Target sequence (a dual specificity protein phosphatase from Batrachia): MEGRAVSSTALTREDQSPTDSEPTLGELEKLLQSRRSSLSHHVDEVWPNLFLGDLATANNRYTLWKMGITHVLNVAHGNRYCEGNSEFYGANITYHGVPAYDLPDFDMSKYFYSASNFIHQAISTSGAKLLVHCVVGISRSATLVLAYLMIHQQLSLTQAIQKVQENRWVSPNRGFLQQLLRLDGELRKSRDHLGHNSLQHDMEITQKIELTFKK

Starting sequence of the 66-residue minibinder: QFTEEELERAERESRELIERYRREVAESGGMGITDREIIQLAVAEVAREKGIPFLVLLRLVREAMQ

The site lay mostly on target loops. It included nonpolar residues (L39, L103, V135, V136, I138, W169), the histidines H41 and H42, and the charged D102 and R140. The binder faced it mainly with helices 2 and 3 and the loop preceding helix 2. All structures and effects described here were predicted by models, and none was tested experimentally. Each variant was built from and compared with the reference, the best design up to that point.

## E37→Y

E37, in binder helix 2, formed a salt bridge with target R140 and lay against V136 and the like-charged D102. Predicted binding of this variant was far weaker than that of the reference. It could not be placed reliably on the target. Tyrosine probably failed to replace the charge pairing.

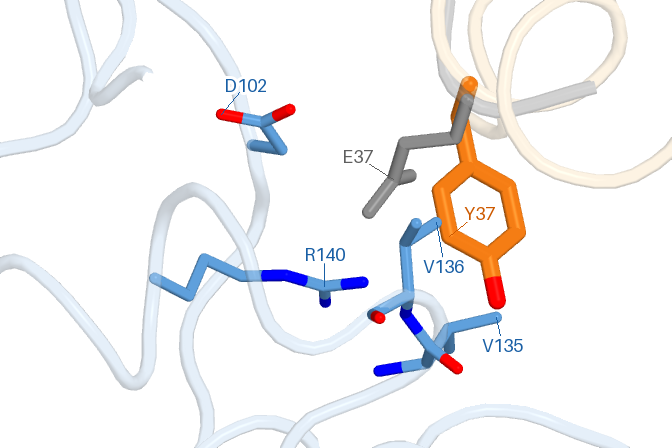
E37→Y overlaid on the reference pose, with the old side chain gray, the new one orange, and target D102, V135, V136 and R140 blue. These views use one predicted model apiece and draw its polar contacts as dashes; the text follows the consensus of the predictions, so the two can differ.

## G32→A/T34→S

In the binder loop, G32 grazed target N79, Y101 and R140, while T34 rested on target L103. Together, the swaps decreased the predicted affinity. The binding geometry was uncertain. Losing glycine's backbone freedom or threonine's methyl group could have been responsible.

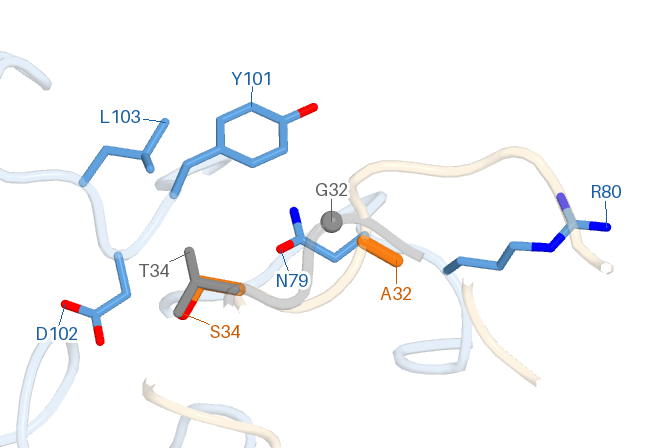
G32→A/T34→S beside target N79, R80, Y101, D102 and L103.

## R36→L/R48→G

In binder helix 2, R36 formed a salt bridge with target D102, hydrogen-bonded to the S171 backbone and touched N173. Binder R48 lay along target S40, H41 and H42, hydrogen-bonding to H42. The variant was expected to bind more weakly than the reference. No dependable pose emerged. Both swaps removed polar contacts, so neither could be blamed alone.

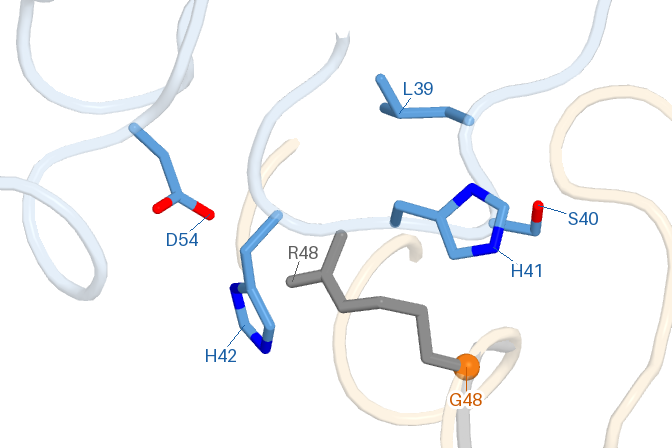
R48→G overlaid on the reference pose, near target S40, H41 and H42.

## R48→L

Binder R48, the partner of target S40, H41 and H42, was swapped alone. The computed change in binding was a large decrease, and the pose was unresolved. Leucine presumably lacked arginine's reach and hydrogen bonding, although the contacts did not explain why this cost more than the preceding double swap.

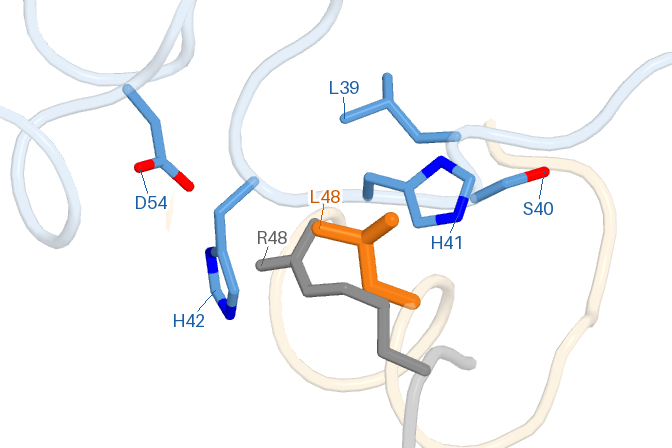
R48→L beside target S40, H41, H42 and D54.

## L55→I

L55, in binder helix 3, leaned on target W169. With the swap made, the modelled interaction was about as strong as before, and the reference was retained. Isoleucine also met W169, suggesting that either branching pattern could cover the ring.

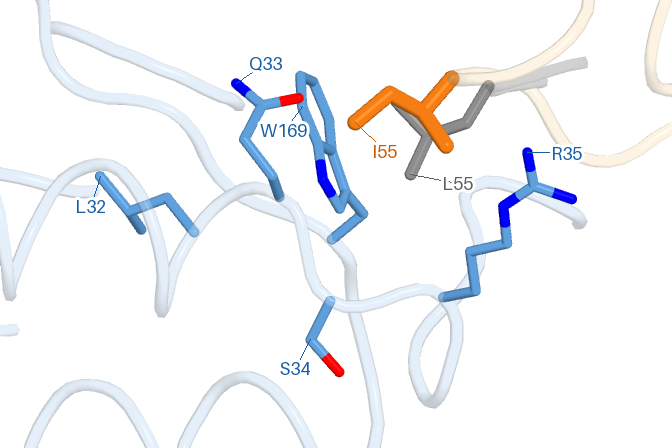
L55→I beside target Q33, R35 and W169.

## S28→A

S28, in binder helix 1, touched target Y81 and made a backbone hydrogen bond to target R80. Predicted binding was on par with that of the reference, and the swap was not kept. Alanine preserved the backbone bond but lost the Y81 contact, which apparently mattered little.

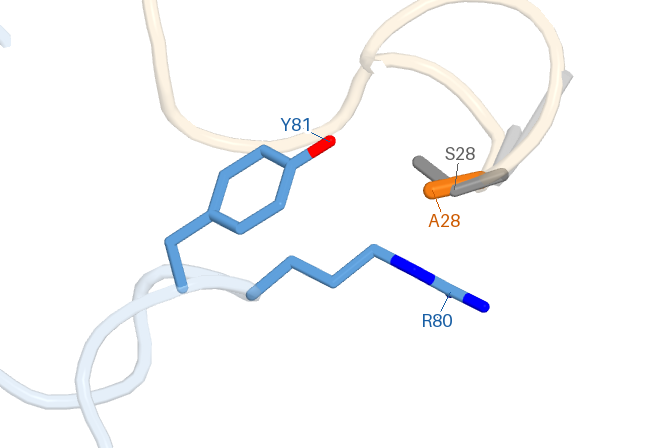
S28→A near target R80 and Y81, with the old binder overlaid on the new pose.

## F54→Y

F54, in binder helix 3, sat against target L39 and W169. The swap sharply decreased the predicted affinity and left no trustworthy pose. The added hydroxyl may have been too bulky or too polar for these nonpolar surroundings.

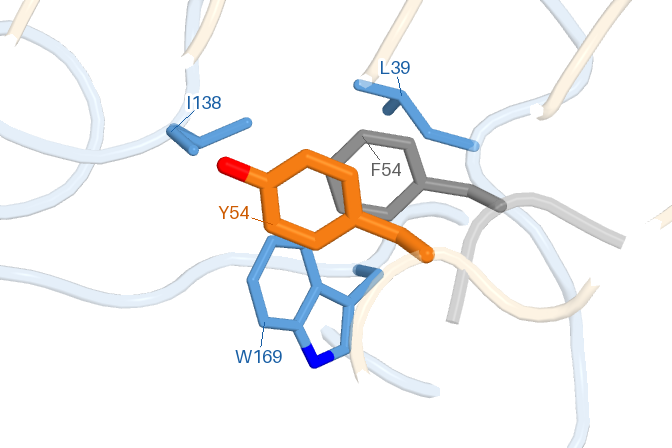
F54→Y beside target L39, I138 and W169.

## F54→M

The same binder ring, adjoining target L39 and W169, was replaced with methionine. This variant was expected to bind far more tightly and became the reference. M54 contacted target S40, I138 and W169. Binder R48 also gained a hydrogen bond to target S40, and binder L58 reached W169. A slender, flexible side chain plausibly let its neighbours settle closer.

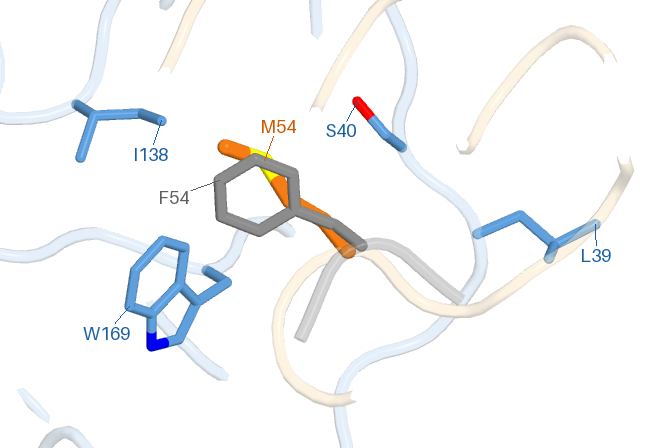
F54→M beside target L39, S40, I138 and W169.

## R48→E

Binder R48 now touched and hydrogen-bonded to target S40 and H42. The computed effect was a large loss of binding, with no reliable placement. Glutamate, being shorter and unable to donate hydrogen bonds, probably could not maintain these contacts, and nearby target D54 may have repelled it.

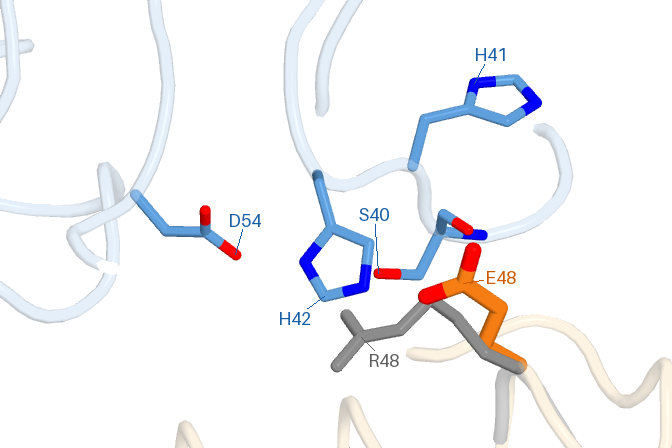
R48→E overlaid on the reference pose, near target S40, H41, H42 and D54.

## Q40→L/G51→K

Q40, in binder helix 2, contacted target I138, while binder loop residue G51 skimmed target L39. Once both swaps were made, the predicted interaction was strengthened, and both were carried forward. L40 met target W169, whereas K51 remained marginal to L39. Nonpolar packing by leucine seemed the likelier cause, although this pair could not establish it.

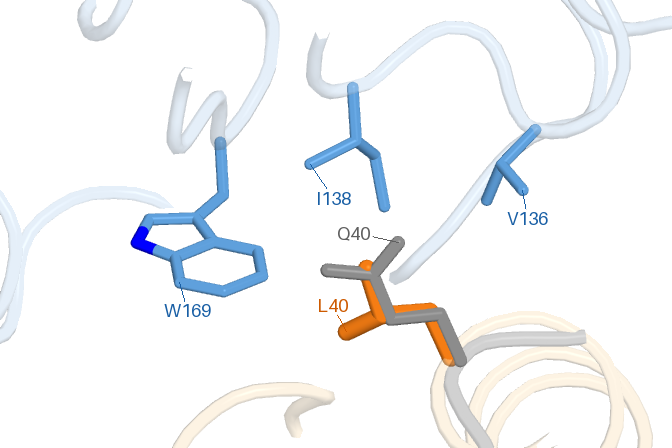
Q40→L beside target V136, I138 and W169.

## I52→L

Binder loop residue I52 made only glancing contact with target L39. Modelled binding roughly matched that of the reference, which stayed in place. Leucine was equally peripheral, which probably explained the indifference.

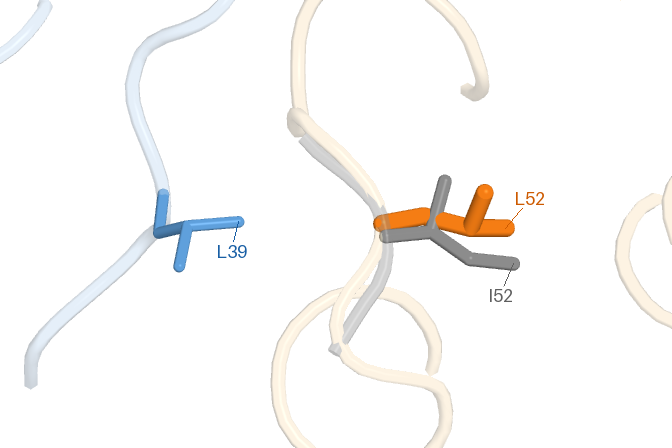
I52→L beside target L39.

## V25→I/L55→M

V25, in binder helix 1, brushed target Y81, and binder L55 lay against target Q33 and W169. The swaps left the predicted affinity essentially unaltered and were not kept. I25 had no persistent target contact, while M55 retained both partners, apparently serving as well as leucine.

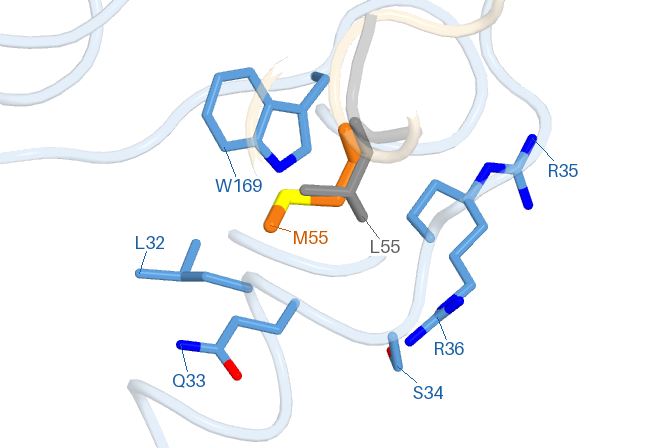
L55→M beside target Q33, R35 and W169.

## M54→F

Binder M54, by now resting chiefly on target W169, was returned to phenylalanine. The variant was expected to bind more weakly than the reference. F54 touched target L39 and W169, and binder A44 also reached L39. Binder R48 gained a hydrogen bond to the L39 backbone but lost those to target S40 and H42, along with its H41 contact. The rigid ring seemed to shift the neighbouring polar contacts.

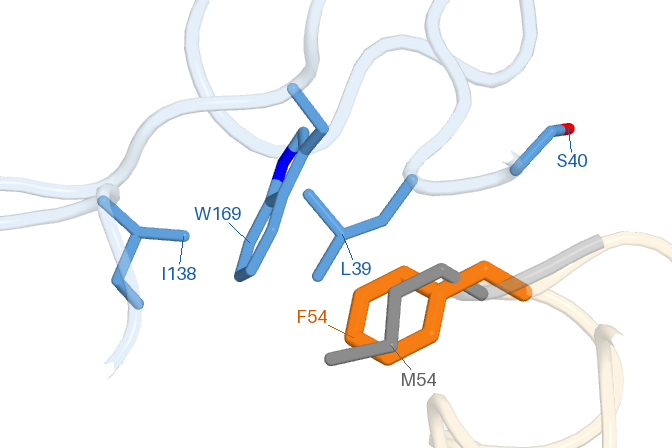
M54→F beside target L39, S40, I138 and W169.

## L55→P

L55, near the start of binder helix 3, contacted target Q33 and W169. The computed change in binding was an increase, making this variant the reference. P55 kept only W169, and hydrogen bonds from binder S28 to target Y81 and binder R48 to target S40 disappeared. The contacts therefore did not explain the gain. Proline, often tolerated in a helix's first turn, may have stiffened a useful backbone shape.

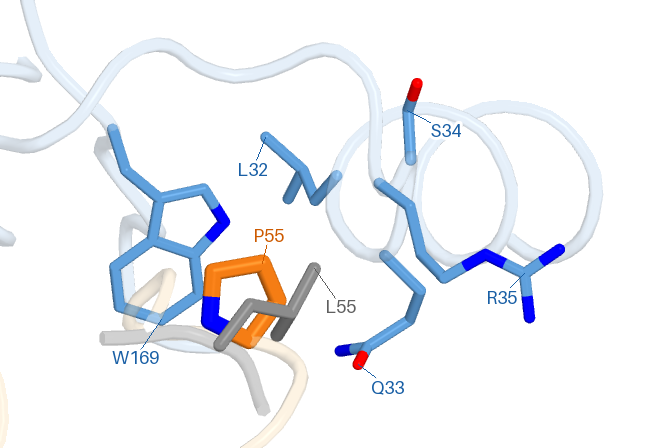
L55→P beside target Q33, R35 and W169.

## L41→I

L41, in binder helix 2, pressed against target V136. After the swap, the predicted interaction was weakened. I41 still met V136, so the contacts offered no explanation. Branching nearer the backbone may have suited the helix or its packing less well.

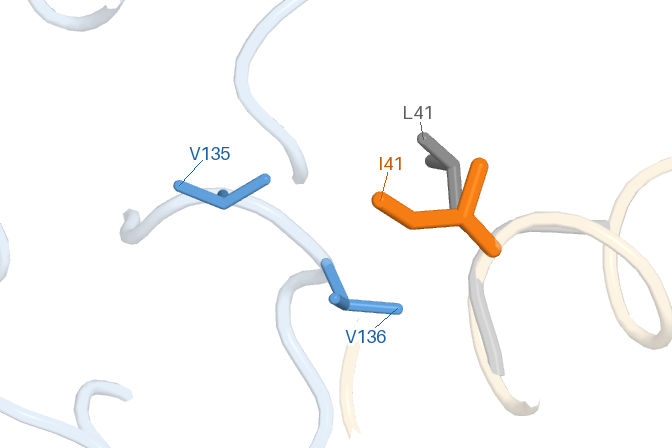
L41→I beside target V135 and V136.

## G32→W/R59→A

Binder loop residue G32 scarcely reached target N79, and R59, in binder helix 3, grazed target Q33 and R35. Predicted binding was comparable to that of the reference, and neither swap was kept. W32 spread over target R80, Y81 and V135, A59 made no lasting contact, and binder L40 gained target I138. The extra packing either added little or was offset by other costs.

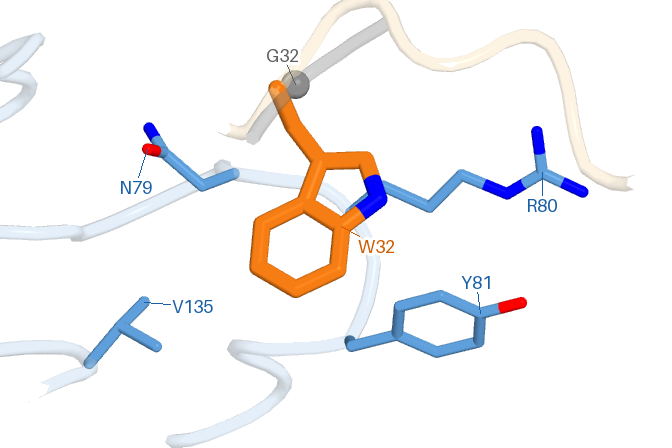
G32→W beside target N79, R80, Y81 and V135.

## E37→G

Binder E37 still paired with target R140 and adjoined D102 and V136. The swap greatly reduced the predicted affinity, and no convincing pose was found. As with tyrosine, losing the salt bridge probably outweighed any relief of repulsion from D102. Glycine may also have loosened the helix.

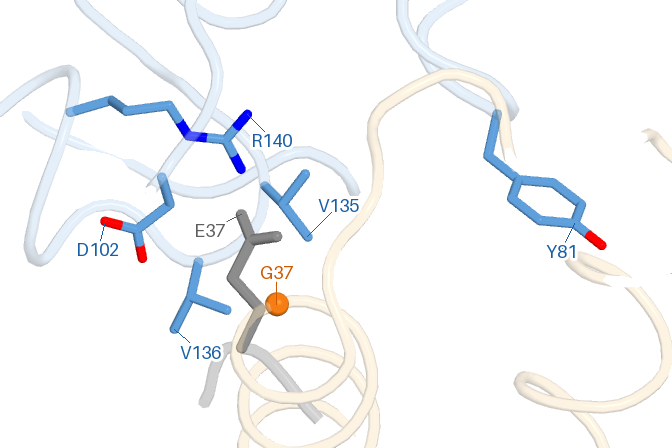
E37→G beside target D102, V136 and R140.

## L40→Q

Binder L40, nestled against target V136 and W169, was returned to glutamine. The variant was expected to bind far more weakly than the reference. Q40 touched target V136 and I138 but not W169. Binder S28 regained its hydrogen bond to target Y81, while binder P53 lost target L39. Because binder K51 remained, this reversal isolated the value of leucine, which probably lay in covering W169.

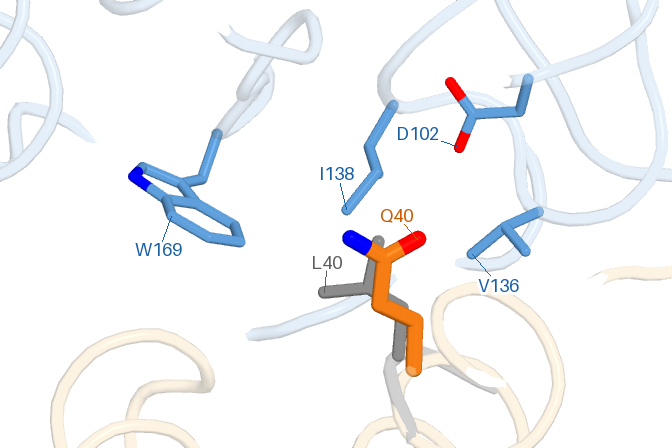
L40→Q beside target V136, I138 and W169.

## The resulting design

The best design carried Q40→L/G51→K/F54→M/L55→P. It was predicted to bind far better than the starting design, with a confidently modelled interface.

Final sequence: QFTEEELERAERESRELIERYRREVAESGGMGITDREIILLAVAEVAREKKIPMPVLLRLVREAMQ

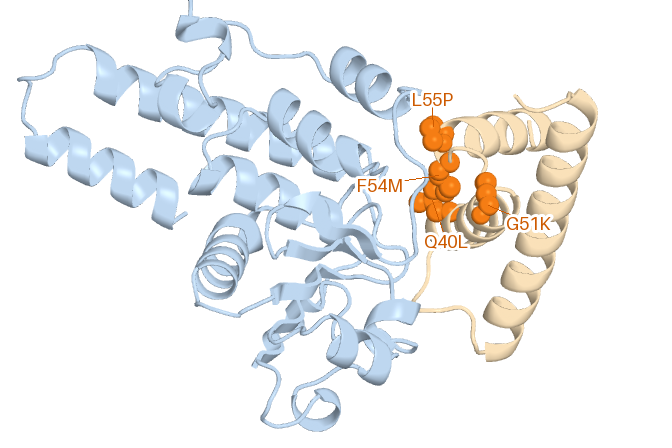
The final complex, with the target pale blue, the binder pale orange and side chains differing from the start as orange spheres.

The predictions favored nonpolar coverage of target W169, supplied by binder L40, M54, P55 and L58, with L41 against target V136. Binder position 40 did better with leucine than glutamine, 41 with leucine than isoleucine, and 54 with methionine than either aromatic residue tried. Position 55 accepted several nonpolar side chains but did best with proline.

They also favored keeping two polar anchors: binder E37 against target R140, and binder R48 against target H41 and H42. Binder R36, paired with target D102, and binder T34, on target L103, appeared worth retaining, although neither was varied alone. Swaps at peripheral binder positions 25, 28, 52 and 59 brought no evident gain. The changes most clearly disfavored were replacing either anchor, placing tyrosine at position 54 and restoring a polar glutamine at position 40.